# Interface variants of a minibinder against a Crp-type HTH protein

The starting design was a 68-residue minibinder that set four helices against an HTH crp-type domain-containing protein from Methylobacterium.

Target sequence: MGRKSAYGRIAHLFCEMYLKLEAVGLAGDHRCPLPITQTELGDALGLTTVHVNRTLQEMRGQGLITLRSSTLVVNAWNDLCRSAEFDPTYLHLKKQADG

Starting binder sequence: GPEAEELAFFNDAAAKRQRRALFRRMSREERRKWADIFKEIAEHDGGGEGKRREVRSVERTIEAVNRE

Computed backbone of the complex, before any changes:
Amino acid sequence: MGRKSAYGRIAHLFCEMYLKLEAVGLAGDHRCPLPITQTELGDALGLTTVHVNRTLQEMRGQGLITLRSSTLVVNAWNDLCRSAEFDPTYLHLKKQADG
Amino acid sequence: GPEAEELAFFNDAAAKRQRRALFRRMSREERRKWADIFKEIAEHDGGGEGKRREVRSVERTIEAVNRE
Repeated sequence: MGRKSAYGRIAHLFCEMYLKLEAVGLAGDHRCPLPITQTELGDALGLTTVHVNRTLQEMRGQGLITLRSSTLVVNAWNDLCRSAEFDPTYLHLKKQADG
Repeated sequence: GPEAEELAFFNDAAAKRQRRALFRRMSREERRKWADIFKEIAEHDGGGEGKRREVRSVERTIEAVNRE
């Protein structure tokens, strides 16, 4: 509970974007192009722009991400994955990575 | 400066200008791959008219850059 909140939904989108972009060579070192607006991010996730803004500021303040020049930098990948609910026990997807 | 670039993401008009600049630095093939992935995610993580509008907005930006 709570991990599929606005925070969890945004974290999930960021993880998914990064992994899919990495797979085609457009991302690496936990950096990827994220040329979308706050309004677009909110529309994609069913969140108001105010809610997106507050959530992104929280993530930045906690050191999870940097957003600069349409580039997402994931500063704390494991923490972001946890916020996105990539729980190996639930999904059996990342058990070896998370232990 | 760096702070202004981060704050630009939080202003939609400035973010759209940065988006256009980013797409210009990418090749045409890279822009296409990016758009395909964004469309795939928008279709999977939540359908609806809002997401289709956002995919179209990104596609129009890419088309404009391709014509430059």

All structures and binding outcomes described here were computed, not measured. Binder helix 1 placed Phe9 and Phe10 against target Gln38 and Leu56, and helix 2 followed the target loop around Pro35. Helix 3 covered a largely hydrophobic patch around target Met17 and Leu21, while helix 4 faced the target's acidic Glu40 and Asp43.

## Helix 3 and its neighbors

Introducing Glu30→Trp into the binder sharply decreased its predicted affinity. The glutamate had rested against target Leu26. The variant could not be placed reliably, so no contacts explained the loss.

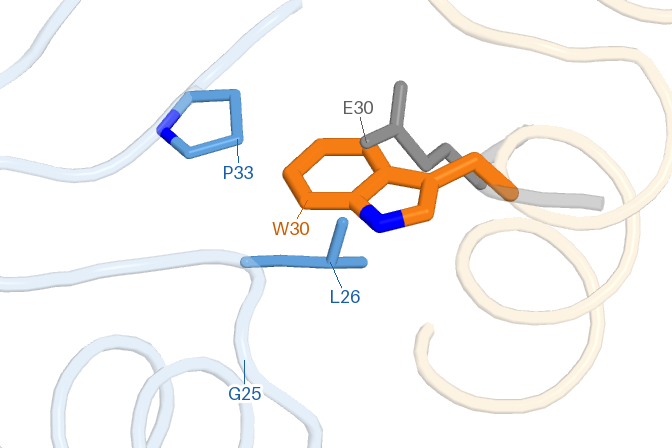
Glu30→Trp is overlaid on the earlier pose, with the old side chain gray, the new one orange and target Gly25, Leu26 and Pro33 blue. Here and below, any dashes link polar atoms that lie close in one sampled model; only those that persist from model to model count as bonds in the text.

For the Glu6→Arg/Ile41→Ala design, binding was expected to match that of the start. Arg6 turned a salt bridge with target Arg60 into a like-charge pairing, and Ala41 no longer reached target Lys20. A new hydrogen bond from binder His44 to target Glu16 may have partly compensated.

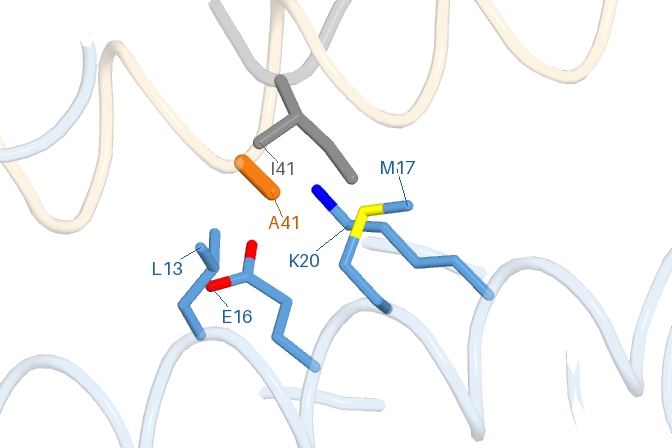
Ile41→Ala is shown with target Leu13, Glu16, Met17 and Lys20.

When the binder carried Glu5→Gln/Glu6→Trp/Glu40→Trp/Lys51→Trp, its modelled affinity fell steeply. The edits removed the salt-bridge partners of target Arg60 and Lys20 and added considerable bulk, but no dependable binding geometry emerged to show which change mattered.

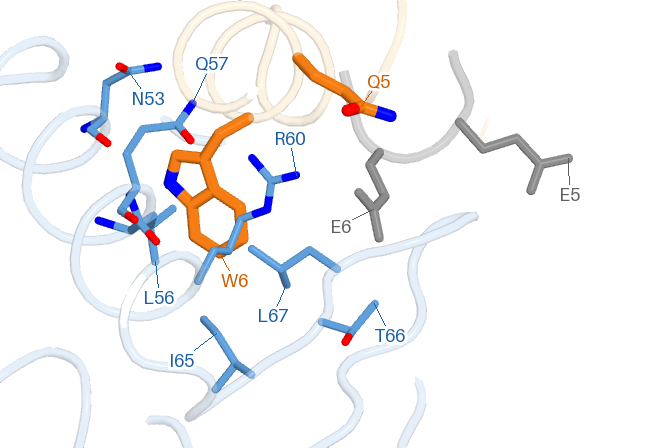
Glu6→Trp/Glu5→Gln is overlaid on the earlier pose near target Gln57, Arg60 and Thr66.

Carrying Glu30→Phe/Ile37→Glu, the binder was severely impaired in predicted binding. Its placement was again uncertain. Ile37 had lain against target Lys20, Leu21 and Val24, where burying a charge could be costly, although neither edit was isolated.

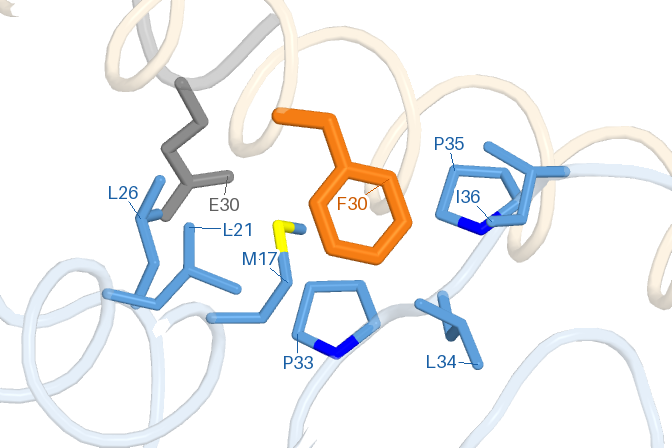
Glu30→Phe is overlaid on the earlier pose near target Leu21, Leu26 and Pro33.

Introducing Ile37→Val/Ile41→Trp greatly increased computed affinity, and this design replaced the start as the current lead. Val37 kept the isoleucine's partners and added target Met17. Trp41 gave up target Lys20 but reached Leu13, Ala44 and Leu45. Broader hydrophobic coverage plausibly explained the joint gain.

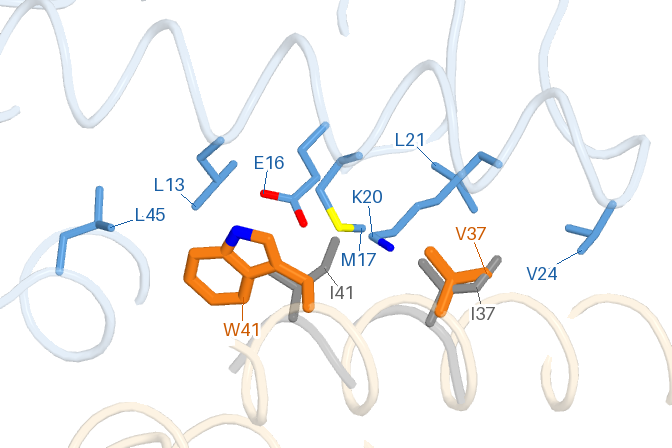
Ile41→Trp/Ile37→Val is shown with target Leu13, Met17, Leu21 and Leu45.

## The Pro35 loop and the surrounding helices

For the Arg19→Asn design, binding was expected to be stronger than the current lead's, and the edit was carried forward. The arginine's salt bridge to target Glu40 disappeared, but the asparagine added hydrogen bonds to target Ser70 and the Pro35 backbone. A short amide apparently suited these loops better than a long, charged side chain.

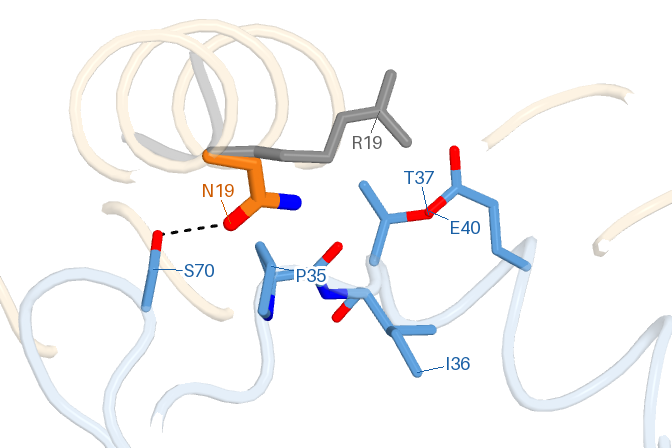
Arg19→Asn is shown with target Pro35, Glu40 and Ser70.

When the binder carried Glu5→Pro/Phe9→Val/Trp41→Gln/Ser57→Lys, its predicted affinity fell sharply. Helix 1 lost much of its contact around target Leu56, possibly because proline disturbed the helix. Gln41 hydrogen-bonded to target Glu16 and Lys20 but left Ala44 and Leu45, and its polarity may have been costly in this patch.

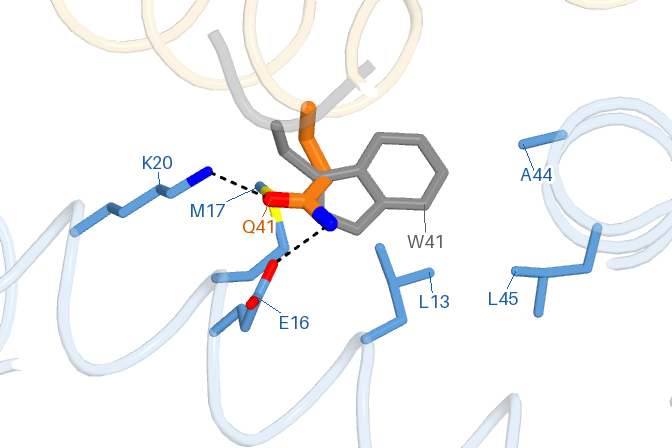
Trp41→Gln is shown with target Leu13, Glu16, Met17 and Lys20.

Carrying Trp41→Val/Glu49→Arg/Lys51→Ala/Glu54→Ala, the binder improved in modelled binding and became the current lead. Val41 still met target Leu13 and Met17, Ala51 formed a main-chain hydrogen bond with target Asp43, and Arg49 found no lasting partner. Ala54 kept its packing while removing a negative charge beside target Glu40 and Asp43. Reduced repulsion was a plausible contributor, though not tested alone.

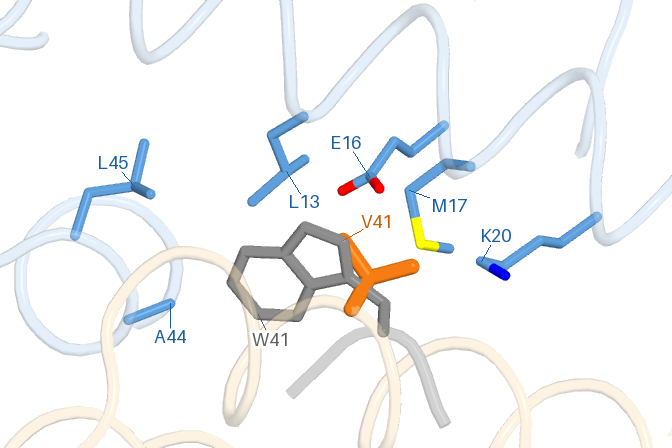
Trp41→Val is shown with target Leu13, Met17, Lys20 and Leu45.

## The Arg68 edge and the central face

Introducing Glu3→Ser/Glu6→Leu left predicted affinity essentially unchanged. Salt bridges to target Arg60 and Arg68 were lost, and neither new residue engaged the target steadily. These ion pairs apparently contributed little, as is common where water competes for them.

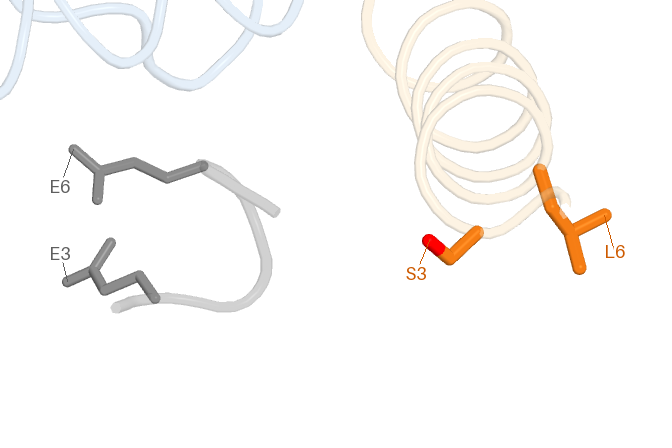
Glu6→Leu/Glu3→Ser is shown with the old binder overlaid on the new pose and no target residue close enough to draw.

For the Lys16→Arg/Leu22→Ala/Trp34→Phe/Asp45→Leu design, binding was expected to be on par with the current lead's. Phe34 retained the tryptophan's packing but not its hydrogen bond to the backbone of target Pro33, and Ala22 only grazed the loop. Leu45 of the binder settled against target His12, Leu13 and Leu45, perhaps offsetting those losses.

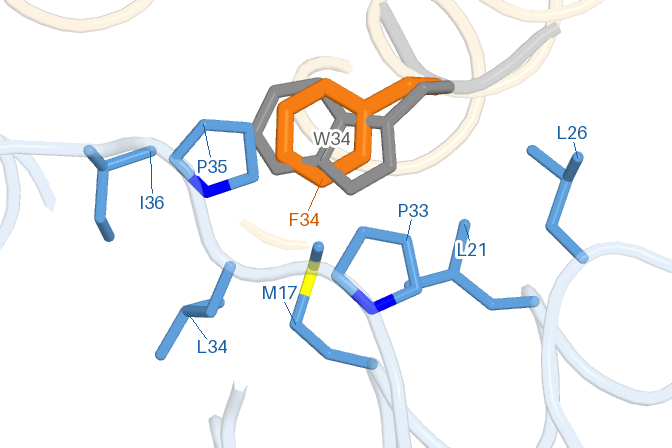
Trp34→Phe is shown with target Met17, Leu21, Pro33 and Pro35.

When the binder carried Glu6→Tyr/Asn19→Tyr/Leu22→Met/Val37→Tyr, its computed affinity dropped steeply. Tyr6 gave up the glutamate's salt bridges. Tyr19 gained a hydrogen bond to target Glu40 but lost the one to the Ile36 backbone, and binder Gln18 lost its bonds to target Ser69 and Ser70. The larger side chains may have disrupted this close polar fit.

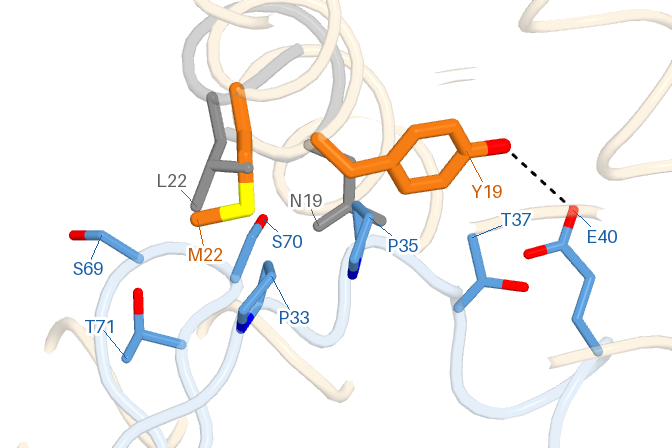
Asn19→Tyr/Leu22→Met is shown with target Pro33, Pro35, Glu40 and Ser70.

Carrying Lys16→Thr/Val37→Lys/Asp45→Arg/Ala54→Tyr, the binder was strongly impaired in predicted binding. Lys37 placed a positive charge against target Lys20 and the nonpolar Leu21 and Val24, a likely penalty. Arg45 kept the hydrogen bond to target His12 and Tyr54 kept the alanine's partners, but neither could be excluded as a cause.

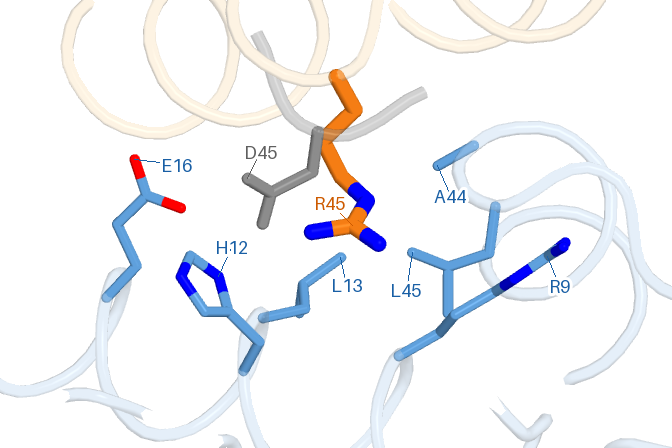
Asp45→Arg is shown with target Arg9, His12, Glu16 and Leu45.

## The His12 patch and the interface rim

Introducing Leu22→Gly/Asp45→Val left modelled affinity about the same. Gly22 lost contact with target Pro33 and Pro35, while Val45 removed an acid near target Glu16 and lay against His12, Leu13 and Leu45. The effects may have cancelled, or both may have been small.

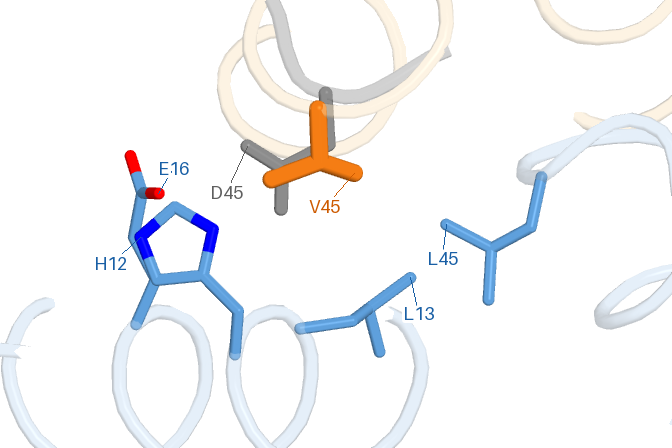
Asp45→Val is shown with target His12, Leu13, Glu16 and Leu45.

For the Glu5→Ile/Phe9→Val/Glu30→Asp/Val41→Leu design, expected binding was comparable to the current lead's. Asp30 and Leu41 preserved their predecessors' contacts, whereas Ile5 and Val9 disengaged from the target. This suggested that Phe9→Val alone had not caused the large loss in the earlier proline-containing design.

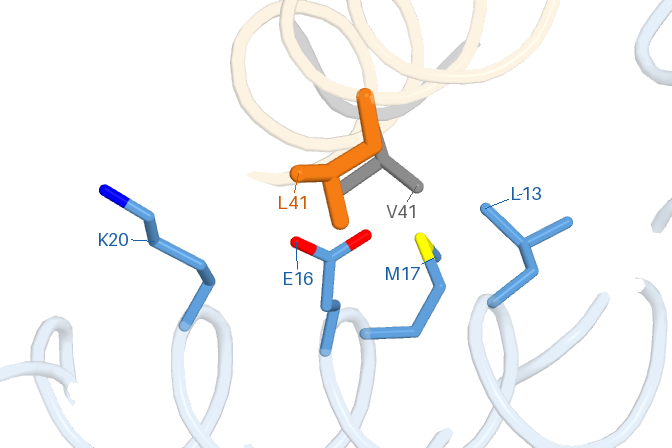
Val41→Leu is shown with target Leu13, Glu16, Met17 and Lys20.

When the binder carried Glu30→Trp/Glu40→Tyr, its predicted affinity held steady. Trp30 rested on target Leu26, and Tyr40 stayed against target Lys20 without the former salt bridge. The contacts did not explain why Trp30 was tolerated here but not in the starting design.

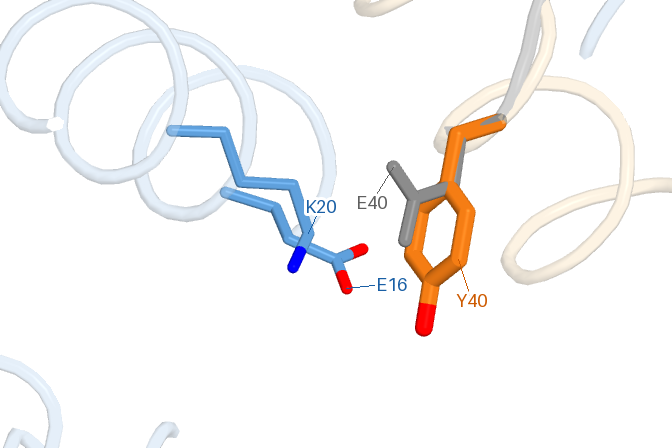
Binder Glu40→Tyr is shown with target Glu16 and Lys20.

Carrying Glu30→Lys/Arg53→Met, the binder was essentially unchanged in computed binding. Lys30 maintained the contact with target Leu26 despite the reversed charge. Met53 only brushed target Asp43, suggesting that the arginine's salt bridge there was dispensable.

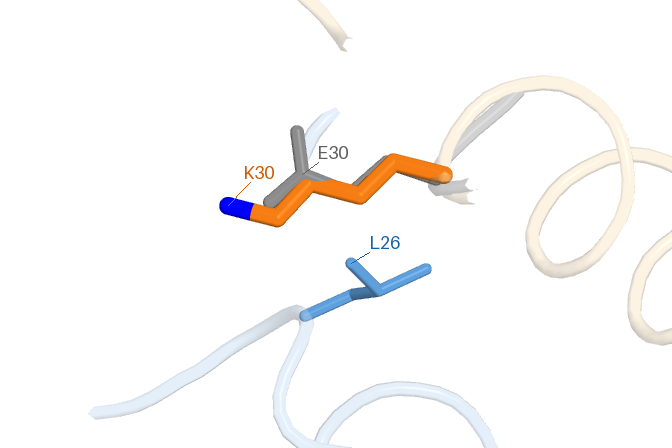
Glu30→Lys is shown with target Leu26.

Introducing Glu6→Val/Phe9→Trp/Ala51→Thr/Arg53→Lys made little difference to predicted affinity. Trp9 reproduced the phenylalanine's contacts with target Gln38, Leu56 and Leu67, and Thr51 added a hydrogen bond to the backbone of target Ala44. Salt bridges from binder positions 6 and 53 were again lost without evident net cost.

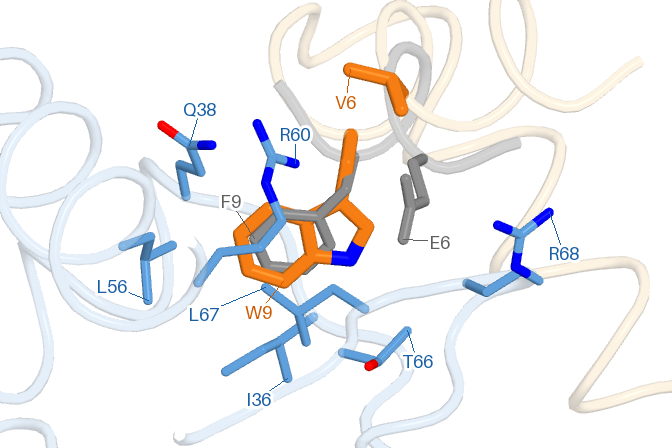
Phe9→Trp/Glu6→Val is shown with target Gln38, Leu56, Arg60 and Leu67.

For the Lys16→Arg/Leu22→Ala/Arg25→Lys/Asp45→Leu design, binding was expected to stay level with the current lead's. Arg16 and Ala22 made only glancing contact, and position 25 still lacked a steady partner. Packing of the new leucine against target His12, Leu13 and Leu45 may again have balanced the looser hold on the loop.

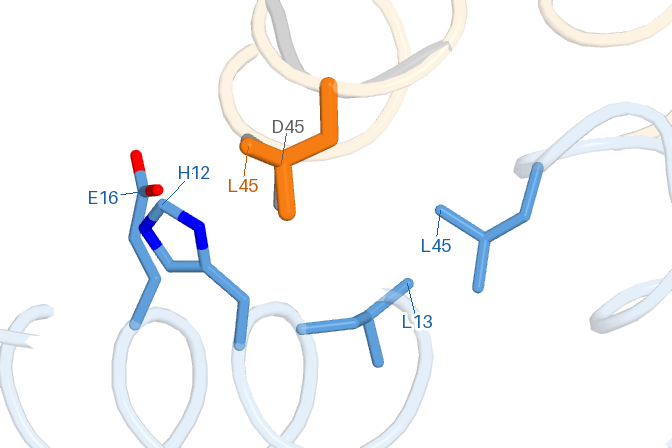
Asp45→Leu is shown with target His12, Leu13, Glu16 and Leu45.

## The whole interface

The best design overall carried Arg19→Asn/Ile37→Val/Ile41→Val/Glu49→Arg/Lys51→Ala/Glu54→Ala. It was predicted to bind far more strongly than the start, and its interface was modelled with confidence.

Final binder sequence: GPEAEELAFFNDAAAKRQNRALFRRMSREERRKWADVFKEVAEHDGGGRGARRAVRSVERTIEAVNRE

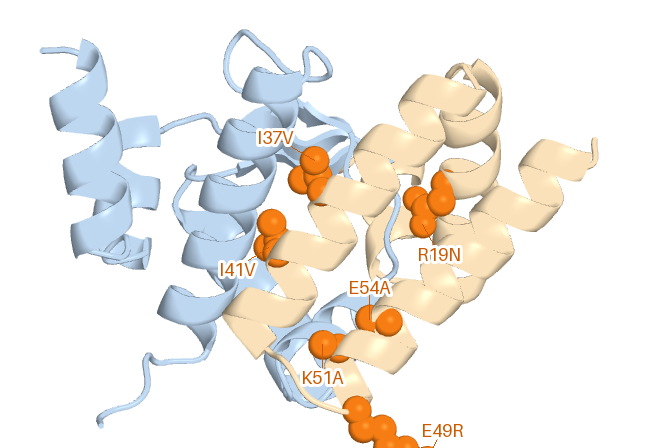
The final complex is shown with the target pale blue, the binder pale orange and side chains that differ from the start as orange spheres.

The predictions favored a nonpolar helix 3 face against target Leu13, Met17 and Leu21. This comprised an aromatic residue at binder position 34, a compact valine at 37 and a hydrophobic residue at 41, where valine, leucine and tryptophan were all accommodated. They also favored asparagine at binder position 19, hydrogen-bonded to the target's Pro35 and Ser70 loops, and small, uncharged residues at binder positions 51 and 54 beside target Asp43. Binder Phe10, Asp12, Phe23 and Phe38 contributed contacts but were never varied.

Salt bridges from binder positions 3, 6, 40 and 53 appeared optional, and tolerance at position 30 depended on the surrounding design. The predictions argued against a charge at binder position 37, tyrosine at 19, 37 or 54, glutamine at 41 and proline in helix 1, although each of these was seen only alongside other edits.